# An antibody Fv against a SUKH-1 protein

How should an antibody cover a surface where acids, bases and hydrophobic side chains lie close together? Burying a charge costs it its water, and a group that suits one neighbour can repel the next. This is the problem posed by the target, an SMI1/KNR4 family (SUKH-1) protein from Eubacteriales. Every structure and binding effect here is computed rather than measured.

Target sequence: MYNFIKKTIDNYSISINEIRMVEKKFDIIFPKNLVDFFLKYNGAEIWLCEVNKNNNRYEVAELIPIKYGRLPVEKILRWDIDDGIVEKGMIPIARDRGGNVYYLSVKTGNIVLYYVDDIENPICISSNIDEFLENFIIKK

Starting Fv: VH: QVQLVQSGAEVKKPGSSVKVSCKASGYGTNSVDLNWVRQAPGQGLEWMGEIFIGELSTYYNEKFKAKATITADKSTSTAYMELSSLRSEDTAVYYCARVRGLSNTGLDYWGQGTTVTVSS VL: DIQMTQSPSSLSASVGDRVTITCRASQDIRFLLNWYQQKPGKAPKLLIYYANKLQSGVPSRFSGSGSGTDFTFTISSLQPEDIATYFCQQTYSNSLTFGGGTKVEIK

Modelled complex:
Amino acid sequence: MYNFIKKTIDNYSISINEIRMVEKKFDIIFPKNLVDFFLKYNGAEIWLCEVNKNNNRYEVAELIPIKYGRLPVEKILRWDIDDGIVEKGMIPIARDRGGNVYYLSVKTGNIVLYYVDDIENPICISSNIDEFLENFIIKK
Amino acid sequence: QVQLVQSGAEVKKPGSSVKVSCKASGYGTNSVDLNWVRQAPGQGLEWMGEIFIGELSTYYNEKFKAKATITADKSTSTAYMELSSLRSEDTAVYYCARVRGLSNTGLDYWGQGTTVTVSS
Amino acid sequence: DIQMTQSPSSLSASVGDRVTITCRASQDIRFLLNWYQQKPGKAPKLLIYYANKLQSGVPSRFSGSGSGTDFTFTISSLQPEDIATYFCQQTYSNSLTFGGGTKVEIK
């Protein structure tokens, strides 16, 4: 159990079939450890966190759920496809309180932060999702 | 340079219906999440429902589910709201408003409003 | 539905005064609260999102604070152009709700 999980949301649970339907719809394959994470913790509330990279601190405020919530993974994927904001194969997984989005690249496995007002200069935060989640530091 | 332009004011008789439109234009409007909000004279704001034009998926405030039908045309980025069986208490200004992309859930761009007056 | 109780319903203040408006949610909504300004005859304008983040182009005299159930909106030095009604709004649930509004007038 990750210490940054404040609570799970009972009615946000999803099935493997629901994940596979998202994969098929958007022609994208979710890495196994991300699938396992969604099956356990879809849209869980987290404490306000930071991740550190090269002596910079990057906020993480929410996990992005599949199916549920006002801005689920599916909306962001559809928006990215329709408006060409972020390249194909980028799975939105988390965001900060400024609305900047952390994506998992299926091509590289990297976790990449995109700034809403500066999409041309994304920042590689972690080399894989396990490293990303393990480096969450709860803000005191 | 996002714009939400709504259809003009309507004067309607009780029992009739009205269809209000909201056209989104500008950057980031090919797939947009539009919300309908009403404001009766001298009253506060009430959220009526939303449509995500990217998927044509809708969600309604239960209070308005029998009154309003929200639809859209994705090719024109235009949402519609039809109000049925109009009564005098349906007199209000009806706004469309956009959720602020994927950056937050606030309604950052608003249409000018459409005044619907229901009178005998 | 999540009820949003906003107070006061109206207030009068002098130019330069600090103005404080409160908003209370019927349940924990984390930081998912917005503040809007509505001038007479105009559509609402987003001022504050995520409880304390200033929307682009909004003057720094406006601020927000709080989390959970209790939220505060502040105008540090009231200006004549700030005559408006102010609304809070939660976005934690799929069914959005607004507070009842606070009408701000100049004395």

Binder residues are marked HC (heavy chain) or LC (light chain), and unmarked residues belong to the target. Numbering is sequential along each chain.

## Around target R70 and K75

The first mutant combines HC G28T, HC E50P, HC G54Y and LC T91S. HC E50 forms salt bridges with R70 and K75, while the other three only graze the target. The set is expected to reduce affinity greatly, and no reliable pose emerges. Lost charge pairing and backbone strain from proline are plausible causes, though the changes cannot be separated.

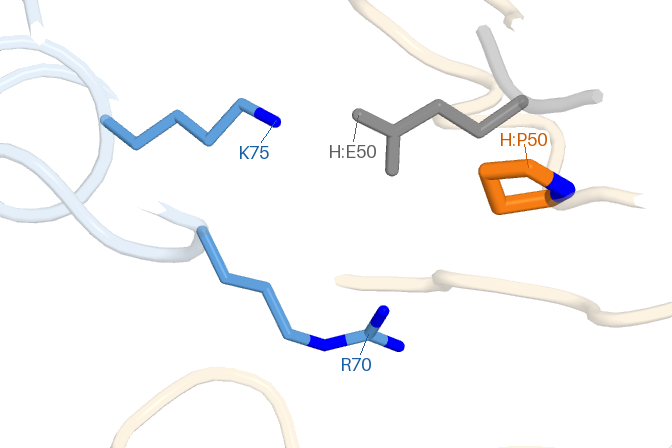
HC E50P beside R70 and K75, with the old side chain gray, the new one orange and target residues blue. Only one of the repeated predictions is pictured each time, with dashes for its possible hydrogen bonds; some don't hold up in repeat predictions, and the text doesn't count them.

HC Y27V, HC D33Y, LC Y92M and LC N94F alter residues that, respectively, rest against I85, pair with K75, hydrogen-bond to E45 and make a backbone hydrogen bond to R70. A large drop in affinity is expected. The binding geometry is uncertain, but trading polar partners for hydrophobic bulk may be costly. The starting Fv remains the baseline.

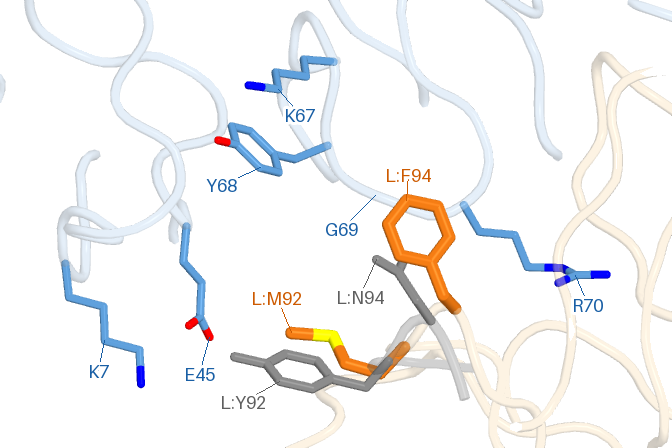
LC N94F and LC Y92M near E45, Y68, G69 and R70.

## The W79 helix and its neighbours

HC V99I and HC L102R both lie in CDR-H3, where the valine brushes R70 and L71 and the leucine lies against I76, W79 and V101. This pair is expected to enhance affinity and becomes the baseline. The isoleucine packs against L71 and W79. The arginine keeps I76 and W79, adding salt bridges to D80 and D83 and a backbone hydrogen bond to R95. Either better packing or charge pairing could explain the gain.

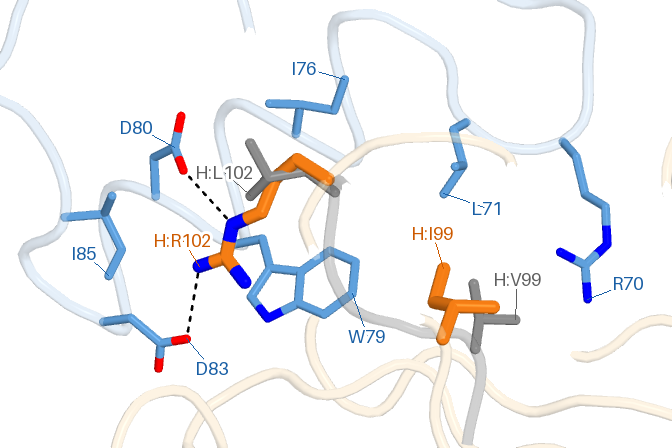
HC L102R and HC V99I among L71, I76, W79, D80 and D83.

Next come HC S31T and HC R100G. The serine contacts and hydrogen-bonds to W79 and D82, and the arginine engages D117 and the G98 backbone. Expected affinity is essentially unchanged, so the baseline stays. Threonine preserves the D82 bond, while glycine makes no lasting contact. The arginine may be dispensable, or new packing by HC R102 and HC T105 may compensate.

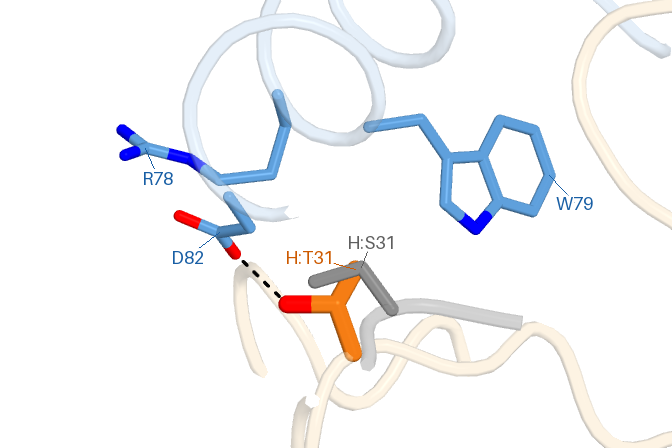
HC S31T beside R78, W79 and D82.

HC S103G removes a side chain lying against R95 and G99, and LC L96V shortens one touching R70. Together they are expected to enhance affinity, and both enter the baseline. Valine still reaches R70, glycine only skims the surface, and HC T105 settles against L71, though HC I99 loses its packing. The contacts offer no clear explanation; glycine may let the loop sit more comfortably.

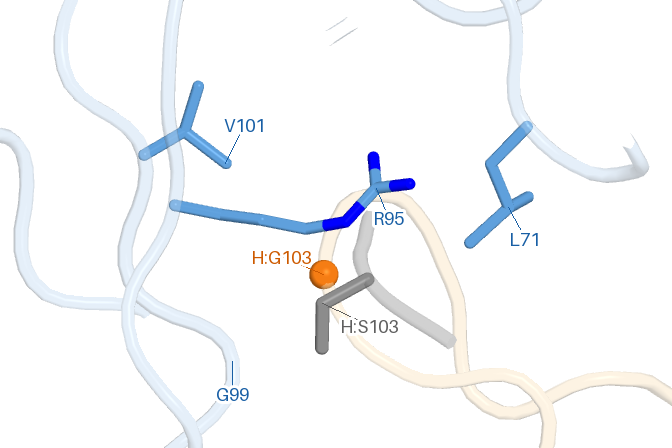
HC S103G near L71, R95, G99 and V101.

HC R102K changes the partner of D80 and D83, while LC Y49T changes a framework residue resting on G98. No real shift in affinity is expected, and neither is kept. Lysine retains D80 and W79 and gains a backbone hydrogen bond to G99, while threonine just grazes R97. Lysine seems able to cover much of the arginine's role.

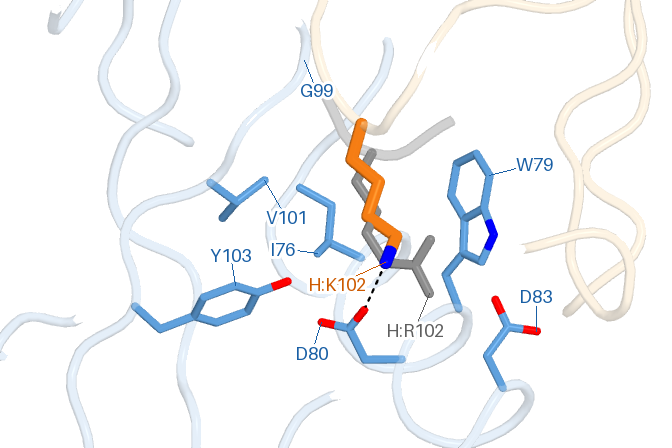
HC R102K with W79, D80, D83 and G99.

## The light chain at R97 and the charged rim

LC Y49I and LC Y50R replace adjacent tyrosines: the first touches G98, and the second hydrogen-bonds to E62 and lies against R97. The mutant is expected to reduce affinity sharply. Isoleucine keeps the G98 contact, and arginine pairs with E62 but also approaches R95. Repulsion in this basic neighbourhood may outweigh the new salt bridge.

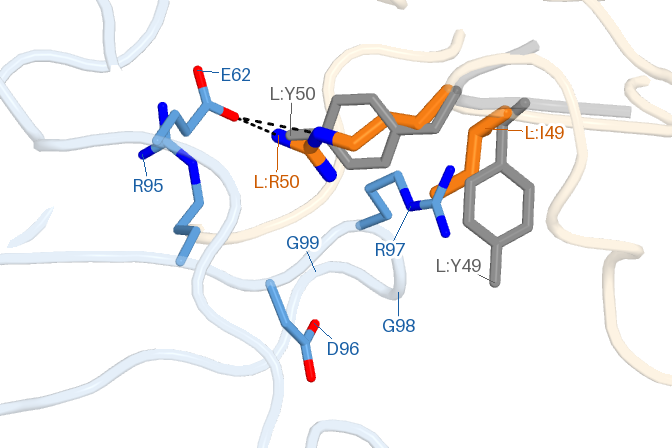
LC Y50R and LC Y49I near E62, R95, R97 and G98.

HC S31D alters a hydrogen-bond partner of D82, and LC K53R alters a lysine lying against R97. Affinity is expected to fall. The aspartate puts negative charge beside D82, while the arginine finds E59 but stays close to R97. The likely problem is that one repulsion is added and the other persists.

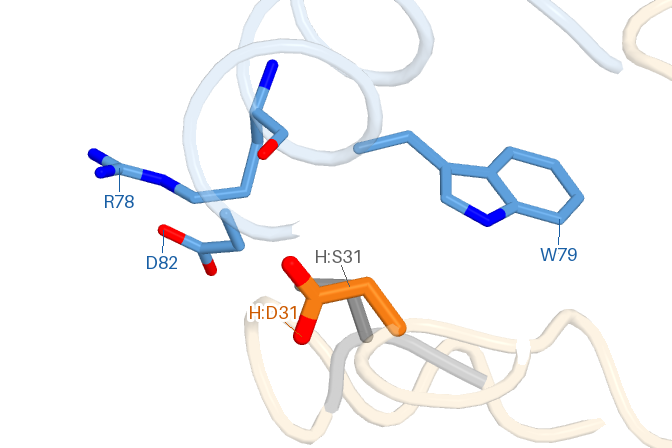
HC S31D beside R78, W79 and D82.

In HC T105D with LC F31K, the original threonine touches L71 and the phenylalanine covers A61, E62 and R97. These changes are expected to reduce affinity. Neither new residue holds a contact, and the pose shifts, breaking the bridge from HC R102 to D83. Exchanging packing for unpartnered charges probably contributes.

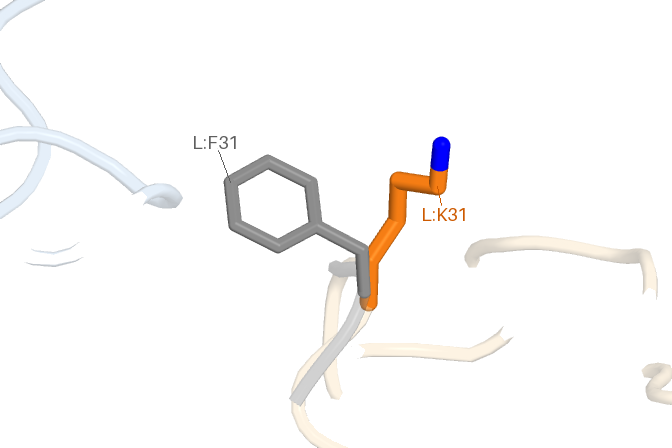
LC F31K, with the old binder laid onto the new pose and no target residue close enough to draw.

HC E55Y replaces an acid bridging K25 and R78, and LC R30K replaces an arginine engaging E45, E62 and the A61 backbone. Lower affinity is expected. Tyrosine lies against K75 and R78, and lysine keeps only the packing with E45. Packing apparently fails to repay the lost polar bonds.

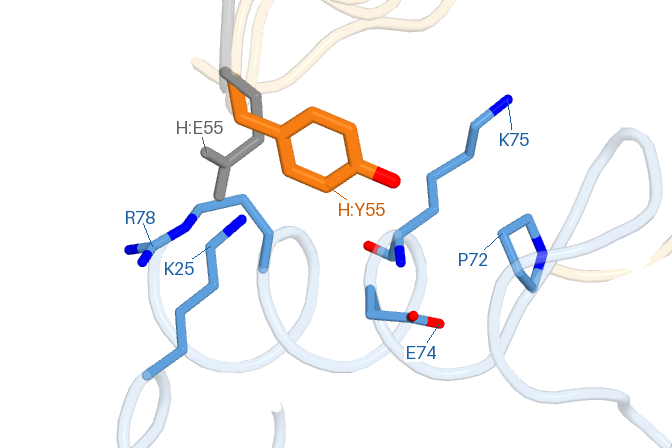
HC E55Y near K25, K75 and R78.

## The heavy-chain loops from R78 to the target's strands

HC S31I, HC F52Y, HC E55D and LC L32R arrive together. The serine bonds to W79 and D82, the phenylalanine covers K75, R78 and W79, the glutamate bridges K25 and R78, and the leucine brushes E62. The combination is expected to reduce affinity substantially. Tyrosine gains hydrogen bonds to W79 and D82, but isoleucine loses them, and aspartate seems too short to keep either bridge. The arginine pairs with E62 close to R95, echoing LC Y50R.

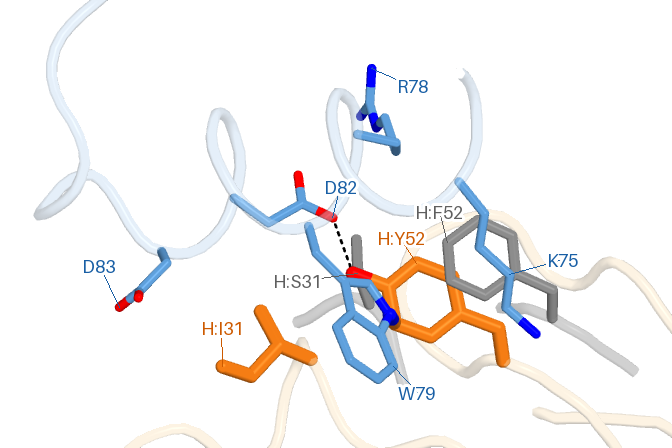
HC F52Y and HC S31I with R78, W79, D82 and D83.

Another mutant joins HC F52Y to HC G103R, LC R30F and LC N52I. Besides the ring on the W79 helix, it alters a glycine skimming L71 and R95, the arginine paired with E62, and an asparagine grazing R97. Expected affinity falls steeply, with no dependable pose. Crowding a positive charge near R95 and losing the E62 bridge are possible reasons.

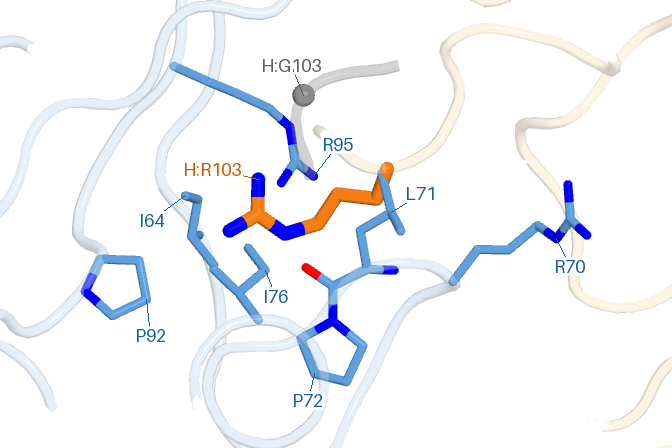
HC G103R laid onto the earlier design's pose, near R70, L71, I76 and R95.

HC T105E and LC N52S change the threonine on L71 and the asparagine at the edge of R97. They are expected to reduce affinity greatly. Glutamate only brushes G98 and G99, serine has no stable contact, and LC R30 loses its bridge to E62. As with HC T105D, an acid here finds no partner, which may make it costly to bury.

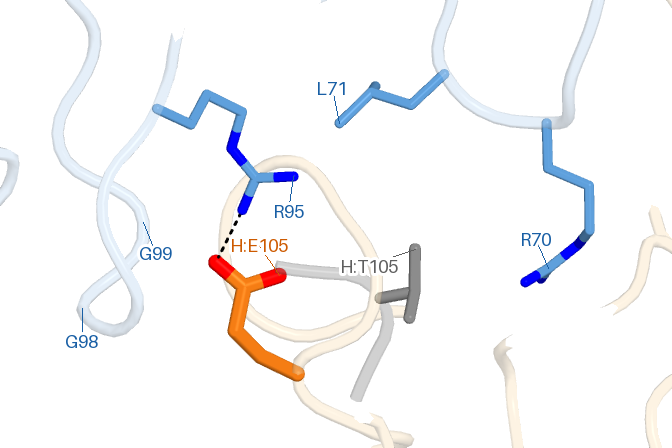
HC T105E near R70, L71, G98 and G99.

HC E55R, HC I99V, LC R30H and LC L32H follow. HC E55 pairs with K25 and R78, and LC R30 with E62, while the other two make only glancing contacts. A severe loss of affinity is expected, and the complex cannot be modelled with confidence. Reversing the charge opposite two basic residues is a likely contributor.

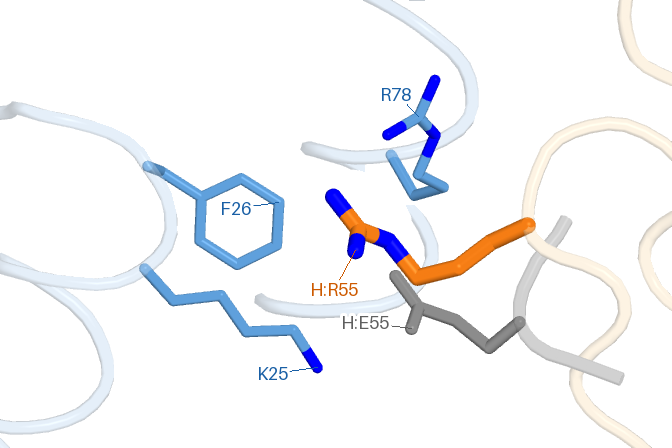
HC E55R beside K25, F26 and R78.

HC G54Y and HC R100P replace residues that lightly touch the target in this baseline, the glycine at R78 and D82 and the arginine at V116 and D117. This mutant is expected to reduce affinity strongly. Tyrosine packs against R78 and hydrogen-bonds to it, proline makes no lasting contact, and HC D33 and HC F52 lose their packing on W79. Added bulk or a stiffened CDR-H3 may disturb the fit.

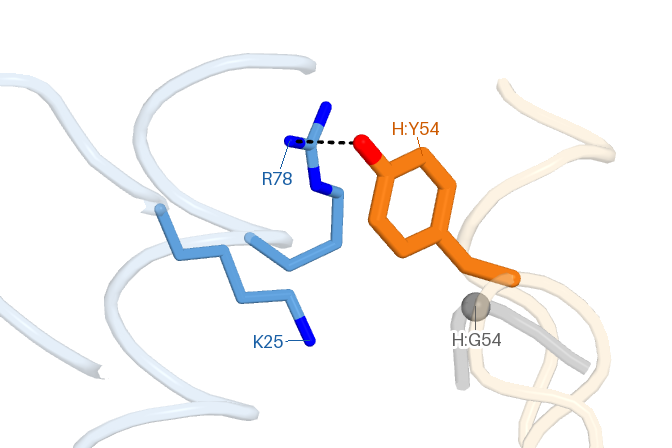
HC G54Y near K25 and R78, with the old binder laid onto the new pose.

HC L34I, HC R102F, HC T105S and LC K53T are made on the same baseline. The leucine has no steady contact, the arginine bridges D80 and D83, the threonine touches L71, and the lysine sits against R97. The set is expected to enhance affinity and is kept. Phenylalanine occupies a hydrophobic patch formed by I85, V101, Y103, Y114, V116 and I119. LC T53 hydrogen-bonds to the R97 backbone, serine grazes R70 and L71, and isoleucine stays off the target. Burying the ring and relieving repulsion at R97 probably help, though neither change is tested alone.

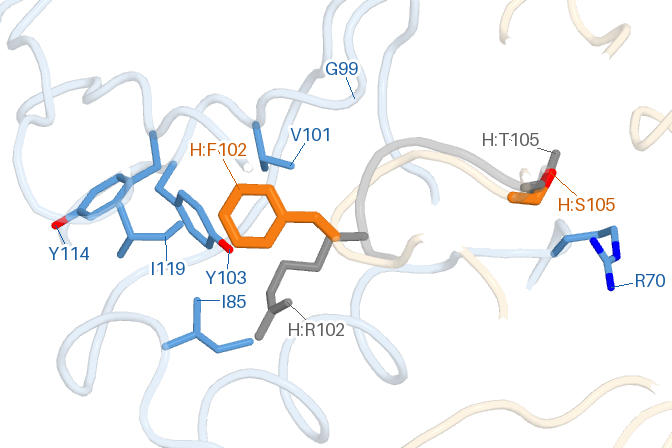
HC R102F and HC T105S with R70, I85, V101, Y103, Y114 and I119.

## The whole interface

The best design carries HC L34I, HC V99I, HC L102F, HC S103G, HC T105S, LC K53T and LC L96V. Together these are expected to enhance affinity greatly over the start.

Final Fv: VH: QVQLVQSGAEVKKPGSSVKVSCKASGYGTNSVDINWVRQAPGQGLEWMGEIFIGELSTYYNEKFKAKATITADKSTSTAYMELSSLRSEDTAVYYCARIRGFGNSGLDYWGQGTTVTVSS VL: DIQMTQSPSSLSASVGDRVTITCRASQDIRFLLNWYQQKPGKAPKLLIYYANTLQSGVPSRFSGSGSGTDFTFTISSLQPEDIATYFCQQTYSNSVTFGGGTKVEIK

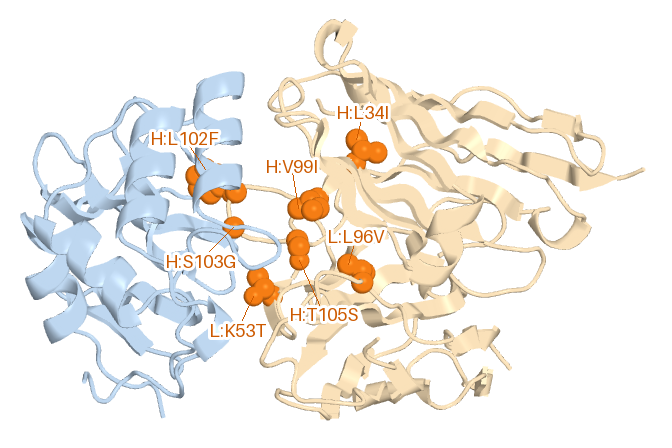
The final complex, with the target pale blue, the binder pale orange and side chains that differ from the start as orange spheres.

The predictions favor a hydrophobic anchor amid matched charges, although every lesson comes from combined changes. At HC 102, a long basic side chain can pair with D80, but the preferred design sets an aromatic ring against the patch around V101 and Y114. Small, uncharged residues suit HC 103, HC 105 and LC 53.

Around that anchor, the models favor acids at HC 33, HC 50 and HC 55 for the basic group of K25, R70, K75 and R78, with glutamate's reach at HC 55. They also favor a small hydroxyl side chain at HC 31 for D82, arginine at LC 30 for E45 and E62, and aromatic rings at HC 52 on the helix and at LC 31 and LC 50 on R97. They disfavor acids at HC 31 or HC 105, new positive charge near R95, and combinations that put proline at HC 50 or HC 100 alongside tyrosine at HC 54.